# Interface swaps in a minibinder against a Pseudoalteromonas DUF7281 domain-containing protein

Target sequence: MYSKGAKALQAAWLATKKPMIYFGDFDAKGVSIAMHEHYSSILLPSFNLVEQHATAAMLPDKQLPFIAKIQKYKVSSAFQPYLQLLCQQLKSLRQQRMQNLPLVAIFLRG

Starting binder sequence: SSELDEIVALAEDLANDPNASDEEVAETAAEIMNRAIRLYRELIESGDEGEDLEILREIFSMMGVHPDDLSALRAEALERRRQ

Modelled complex:
């Protein structure tokens, strides 16, 4: 009768400790947040789509400290090309440019 | 809505499956997120900011979506509505 759908779901989800999926801008700061706060995966378009749509990082001075941190992470083979795009090519993809692209969960750690 | 009911059912099925592999969990979570994002945008664009929208906000919080990123999604949907 009275439904507590999302609240009941939240309680069940936390009890099972299911993995968290990061969704935000694809840039060095965002990846650093996902790694530091123990997200298991990040929600992104496929690599080919990200490579096609990514642009030069905005405000690169503010990204450099995060790039230095994240380039040392041991990441999954699936995420490695994304990390290279951020760290080697200094490209990023803002969340609003992903809105019409299919998204997949990419494991961060291997 | 019926779409929201389906999204919640997927999440409940996932939460209640002790044998799901990490890969199965990630695939289902991505489906939940894709459908939730689409529905959230549709509700904002149509001006329907009732209980369904609140349930979606709870789902995003559960999945770890940062409030700033959710605000960006909302702002884009509102801009599309004005066009």
């Amino acid at each position: 009768m009275y439904s507590k759908g999302a609240k009941a779901l939240q309680a069940a989800w936390l009890a099972t400790k299911k993995p968290m999926i990061y969704f935000g801008d694809f840039d060095a700061k965002g990846v650093s947040i996902a790694m530091h706060e123990h997200y298991s995966s990040i929600l992104l378009p496929s690599f080919n789509l990200v490579e096609q749509h990514a642009t030069a990082a905005m405000l690169p001075d503010k990204q450099l400290p995060f790039i230095a941190k994240i380039q040392k992470y041991k990441v999954s083979s699936a995420f490695q090309p994304y990390l290279q795009l951020l760290c080697q090519q200094l490209k990023s993809l803002r969340q609003q440019r992903m809105q019409n692209l299919p998204l997949v969960a990419i494991f961060l750690r291997g | 809505s019926s779409e929201l009911d389906e999204i919640v059912a997927l999440a409940e099925d996932l939460a209640n499956d002790p044998n799901a592999s990490d890969e199965e969990v990630a695939e289902t979570a991505a489906e939940i997120m894709n459908r939730a994002i689409r529905l959230y945008r549709e509700l904002i664009e149509s001006g329907d900011e009732g209980e369904d929208l609140e349930i979606l906000r709870e789902i995003f919080s559960m999945m770890g979506v940062h409030p700033d990123d959710l605000s960006a999604l909302r702002a884009e949907a509102l801009e599309r509505r004005r066009q």

All structures and effects on binding described here are computational predictions, not laboratory measurements.

## 1. His66Pro

Binder loop residue His66 has no steady target contact. With His66Pro, the binder is predicted to bind less avidly than the reference (the best design so far, initially the starting sequence). No reliable binding mode emerges, possibly because proline restricts the loop, and the swap is dropped.

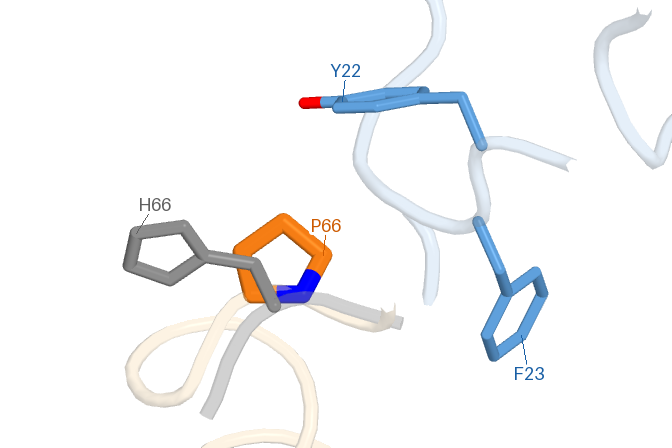
His66Pro near target Tyr22 and Phe23, with the old side chain gray, the new one orange and target residues blue. The close-ups each come from a single predicted structure, whose polar contacts are dashed; the text goes by what most predictions agree on, which may be fewer bonds.

## 2. Ile55Leu, Asp69Pro

Ile55, in helix 3, grazes target Ala6; Asp69, in helix 4, contacts target Gly24 and hydrogen-bonds through its backbone to target Gln95. The mutant's predicted binding roughly equals the reference's, so neither swap is kept. Leu55 reaches target Tyr2 and Ala6, and Pro69 meets target Phe23 and Gly24. Proline lacks a backbone NH, and the lost Gln95 bond may offset the added packing.

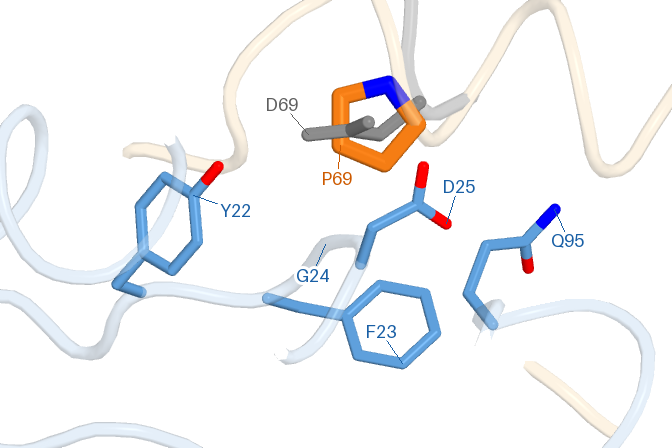
Asp69Pro beside target Phe23, Gly24 and Gln95.

## 3. Met63Phe, Asp69Ser

Met63, in helix 3, rests on target Trp13, and Asp69 on target Gly24 and Gln95. The mutant is expected to bind more tightly and becomes the reference. Phe63 retains Trp13 and gains a backbone-to-backbone hydrogen bond with target Ile21. Ser69 preserves the Gln95 bond and adds one to the backbone of target Phe23. Either aromatic packing or the extra bonds could be responsible.

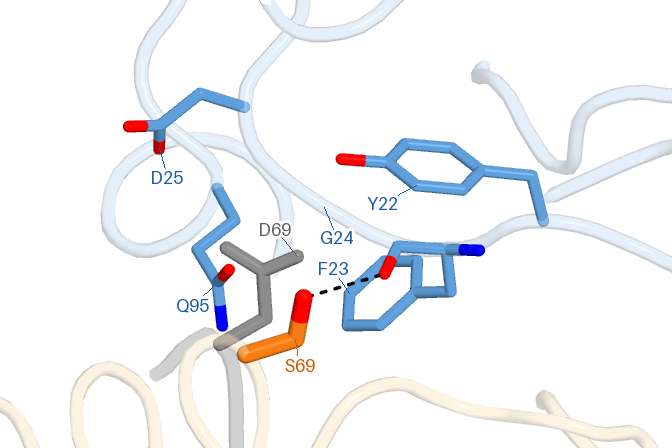
Asp69Ser beside target Phe23, Gly24 and Gln95.

## 4. Asn34Asp, Ile37Val, Leu73Ala

In helix 2, Asn34 hydrogen-bonds to the backbone of target Leu103 and Ile37 lies against target Phe23; Leu73, in helix 4, brushes target Gln95. This mutant is predicted to bind far less tightly and is discarded. Its placement on the target is uncertain. Aspartate lacks asparagine's side-chain donor and the other swaps remove hydrophobic bulk, so any of them could contribute.

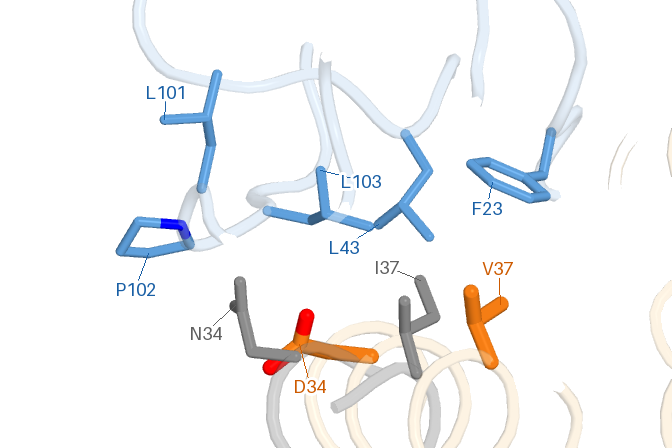
Asn34Asp and Ile37Val near target Phe23, Leu43 and Leu103.

## 5. Glu58Ala, Glu76Asp

Glu58, in helix 3, touches target Tyr2 and Ala6, and Glu76, in helix 4, touches target Gln96. With both swaps, predicted binding goes up, and the mutant becomes the reference. Ala58 retains only Ala6, while Asp76 stays on Gln96. No new contact explains the gain, though removing a charge beside nonpolar residues may help.

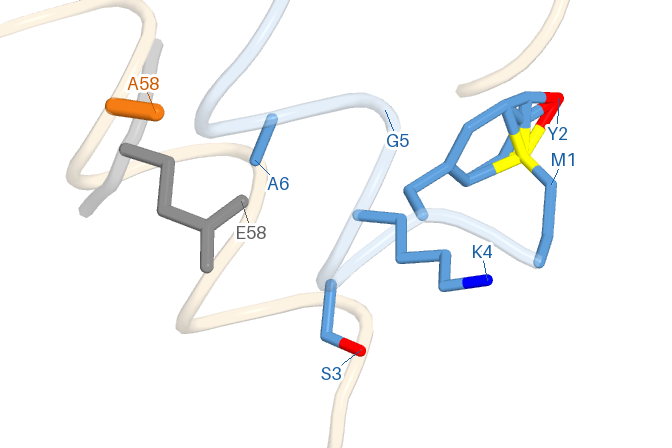
Glu58Ala near target Tyr2 and Ala6.

## 6. Val8Gly, Arg41Leu

Val8, in helix 1, has no steady target partner; Arg41, in helix 2, hydrogen-bonds to the backbone of target Gln99. The mutant is computed to bind about as avidly as before and is not retained. Gly8 grazes target Tyr2, and Leu41 contacts Gln99 without the bond. A new bond from binder Asp76 to Gln99 may compensate.

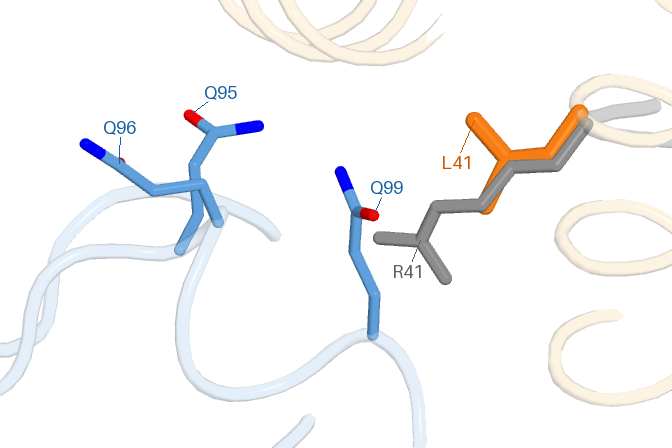
Arg41Leu near target Gln95, Gln96 and Gln99.

## 7. Ile37Val, Ile55Leu, Ala72Arg

Ile37 sits against target Phe23, while Ile55 and Ala72 (helix 4) only skim target Ala6 and Gln95, respectively. Predicted binding is likely weaker than the reference's, and the swaps are dropped. Val37 still meets Phe23, Leu55 adds target Tyr2, and Arg72 forms a salt bridge with target Asp25. The smaller Val37, shared with mutant 4, is a plausible but unproven cause.

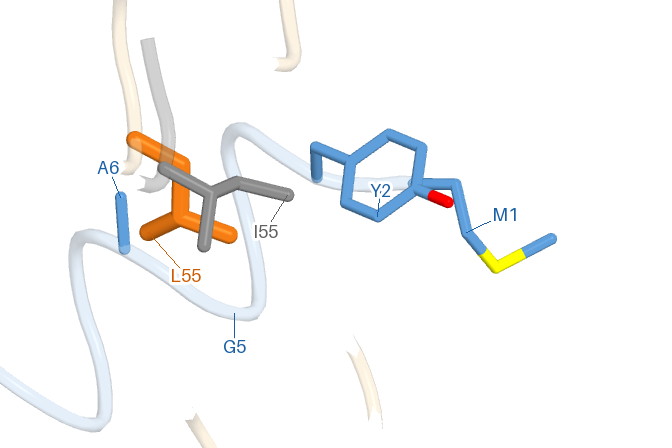
Ile55Leu near target Tyr2 and Ala6.

## 8. Ala15Trp, Ile55Met

Ala15, in helix 1, lightly touches target Trp13, Thr16 and Lys18, as Ile55 does target Ala6. The mutant is expected to bind about as tightly, leaving the reference unchanged. Trp15 lies on target Ala12 and Thr16, and Met55 on Ala6. Extra bulk against these small side chains appears to add little.

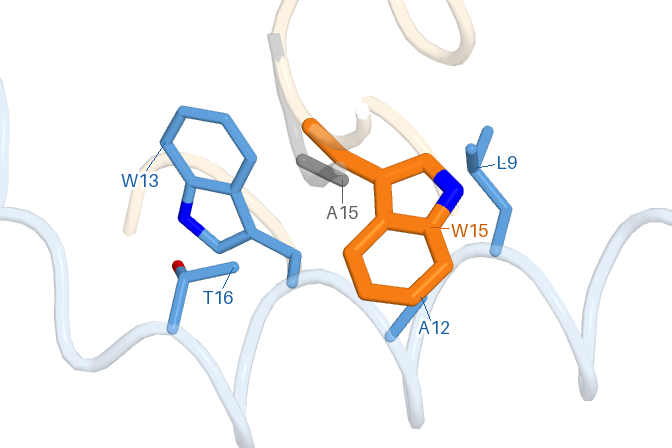
Ala15Trp near target Ala12, Trp13 and Thr16.

## 9. Val25Ser, His66Pro

Val25, in helix 2, contacts target Pro19; His66 still lacks a steady partner. This mutant is predicted to bind more tightly and becomes the reference. Ser25 only grazes target Lys18, but Pro66 sets its ring against target Tyr22, a favorable kind of pairing. Given mutant 1, proline's effect seems to depend on the accompanying swap or those adopted since.

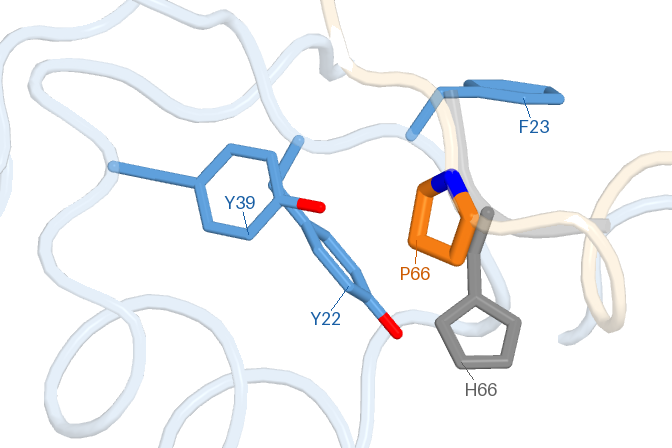
His66Pro near target Tyr22, Phe23 and Tyr39.

## 10. Ile37Thr

Ile37 presses against target Phe23. With this swap, predicted binding falls sharply, and isoleucine stays. The mutant has no dependable docked position. Threonine is smaller and brings a hydroxyl to a nonpolar patch; together with both valine mutants, this suggests the site needs isoleucine's full hydrophobic bulk.

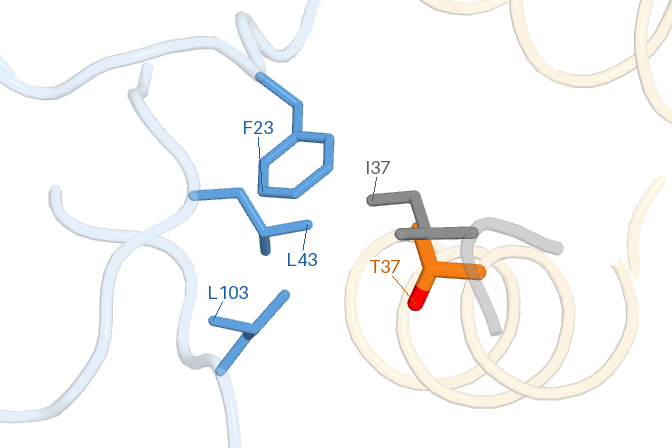
Ile37Thr near target Phe23, Leu43 and Leu103.

## 11. Ala72Arg

Ala72 makes only marginal contact with target Gln95. With Ala72Arg, the binder is predicted to bind more avidly, and this mutant becomes the reference. The long, positive side chain forms a salt bridge with target Asp25 and a hydrogen bond to Gln95, which probably explain the gain. In mutant 7, the companion swaps or the earlier background may have masked this benefit.

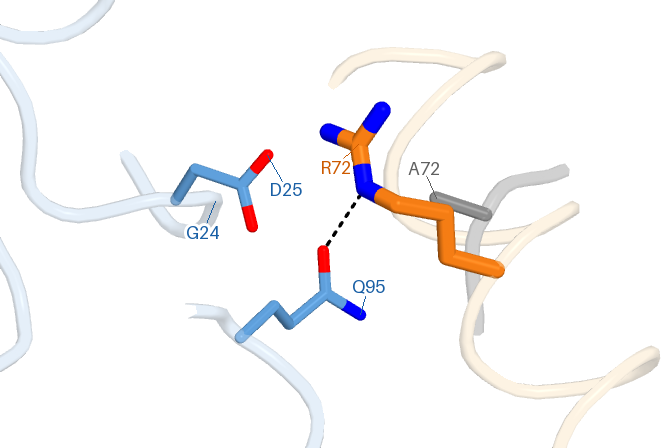
Ala72Arg beside target Asp25 and Gln95.

## 12. Glu27Ala, Ala29Met, Met62Ser

In helix 2, Glu27 has no steady target contact and Ala29 skims target Ile21; Met62, in helix 3, touches target Trp13 and bonds to it through the backbone. Predicted binding is likely stronger than the reference's, and all three swaps are kept. Ala27 remains uninvolved, Ser62 preserves both Trp13 interactions, and Met29 spans target Trp13, Pro19 and Ile21. Filling that hydrophobic patch is a likely contributor, although Met29 is not tested alone.

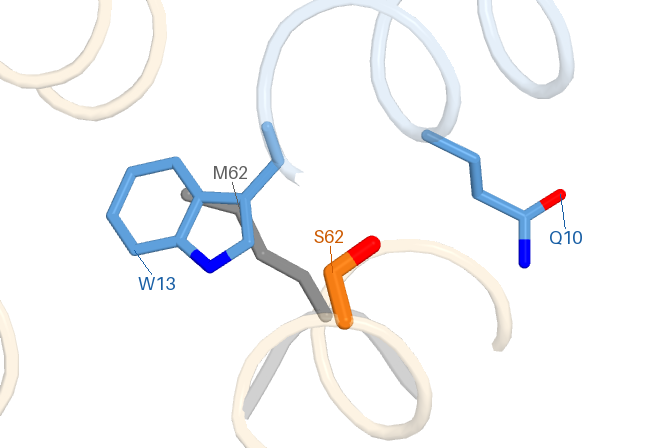
Met62Ser beside target Gln10 and Trp13.

## 13. Asn34Arg, Arg72Gly

Asn34 hydrogen-bonds to the backbone of target Leu103, and Arg72 to target Gln95. The mutant is expected to bind much less tightly and is discarded. Arg34 merely brushes target Pro102 and Leu103, Gly72 offers only a backbone bond to Gln95, and binder Ser69 loses its bond to target Phe23. Both the lost bonds and glycine's tendency to loosen helices could matter.

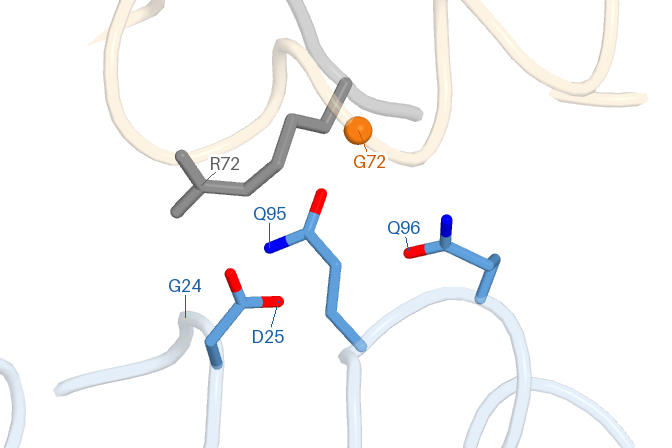
Arg72Gly near target Asp25 and Gln95.

## 14. Glu23Phe

Binder Glu23, in helix 2, leans on target Phe107. Taken alone, Glu23Phe is predicted to bind about as tightly as the reference, and it is not adopted. The new ring meets the same residue and no other, suggesting that aromatic character offers little here.

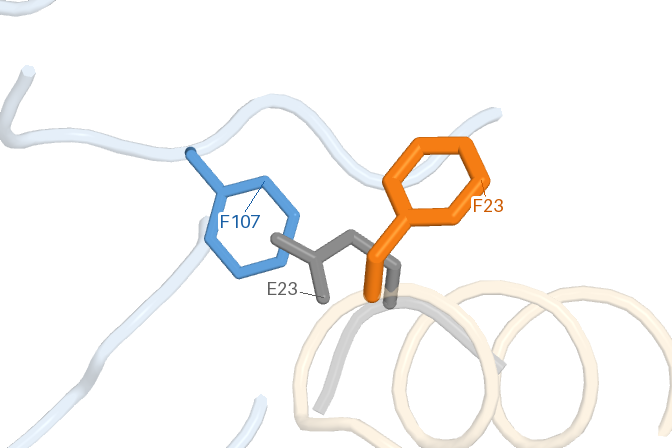
Glu23Phe beside target Phe107.

## 15. Ala11Thr, Asp22Ile, Leu70Val

Ala11, in helix 1, grazes target Leu9 and Trp13; Asp22, in helix 2, contacts target Phe107; Leu70, in helix 4, has no steady partner. With these swaps, predicted binding rises, and the mutant becomes the reference. Thr11 settles against Trp13, Ile22 bridges target Pro19 and Phe107, and Val70 stays uninvolved. Replacing a charge between two nonpolar rings plausibly helps, but the swaps' effects cannot be separated.

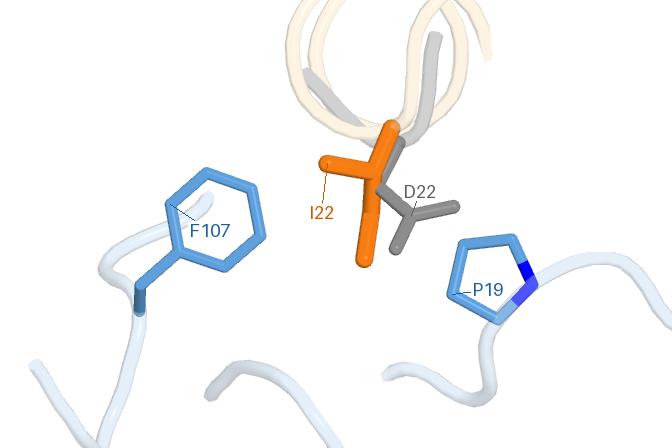
Asp22Ile beside target Pro19 and Phe107.

## 16. Ala26Phe, Met29Phe, Ala30Glu

Along helix 2, Ala26 faces target Phe107, Met29 the target's Trp13, Pro19 and Ile21, and Ala30 target Val104. The mutant is computed to bind far less avidly and is discarded. Phe26 adds target Ser41 and Ala105, Phe29 keeps methionine's partners, and Glu30 bonds to the Ala105 backbone. However, binder residues 11, 22 and 23 each lose a contact, suggesting that the added bulk displaces the binder.

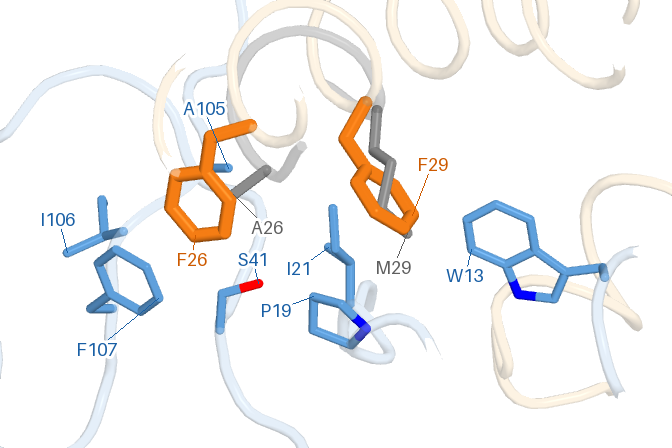
Ala26Phe and Met29Phe near target Trp13, Pro19, Ile21 and Phe107.

## 17. Leu14Ile

Leu14, in helix 1, touches target Trp13 and Lys18. Predicted binding is likely on a par with the reference's, so leucine stays. Ile14 retains only Trp13, while binder Ser25 trades its contact with target Pro19 for a hydrogen bond to Lys18. These changes may cancel.

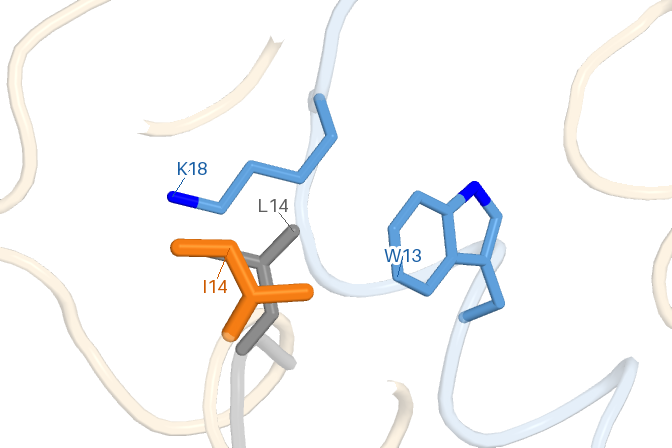
Leu14Ile beside target Trp13 and Lys18.

## 18. Thr11Leu

Thr11 rests against target Trp13. With Thr11Leu, the binder is expected to bind less tightly, so threonine stays. Leu11 also reaches target Leu9, but binder Ile22 leaves target Pro19 and binder Leu73 leaves target Gln99. The larger side chain may shift the interface, outweighing a restored salt bridge from Arg72 to target Asp25.

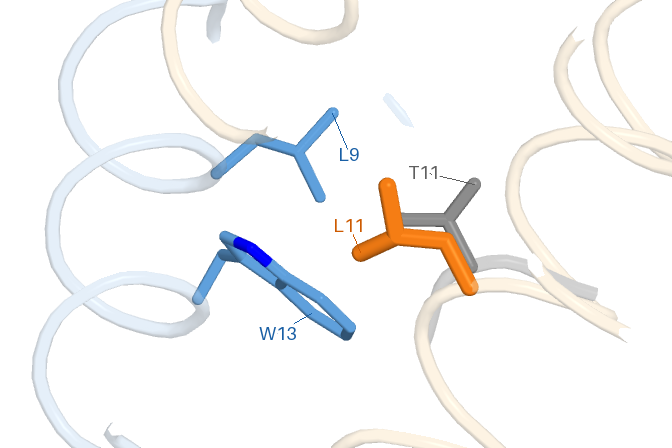
Thr11Leu beside target Leu9 and Trp13.

## Final design and target preferences

The best design is mutant 15, predicted to bind far better than the starting binder. It accumulates the swaps of mutants 3, 5, 9, 11, 12 and 15.

Final binder sequence: SSELDEIVALTEDLANDPNASIEESAATMAEIMNRAIRLYRELIESGDEGEDLEILRAIFSSFGVPPDSVSRLRADALERRRQ

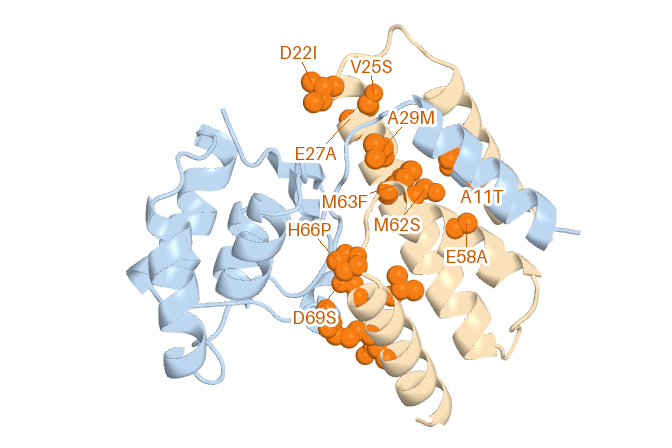
The final complex, with the target pale blue, the binder pale orange and side chains that differ from the start as orange spheres.

The predictions favor close-fitting nonpolar side chains: binder Ile37 on target Phe23, Met29 and Phe63 around target Trp13, Ile22 against target Pro19 and Phe107, and Pro66 on target Tyr22. They also favor short polar groups that bond to the target backbone, with Asn34 at target Leu103 and Ser69 at target Phe23. Position 72 suits arginine, which bonds to target Gln95, although its salt bridge to target Asp25 is absent from the final model. Many of these preferences rest on combined swaps.

The predictions argue against a smaller or polar residue at binder position 37, leucine at 11, and enlarging 26, 29 and 30 together. Both mutants replacing Asn34 fare far worse, though each carries other swaps. Throughout, additional contacts alone do not ensure stronger predicted binding.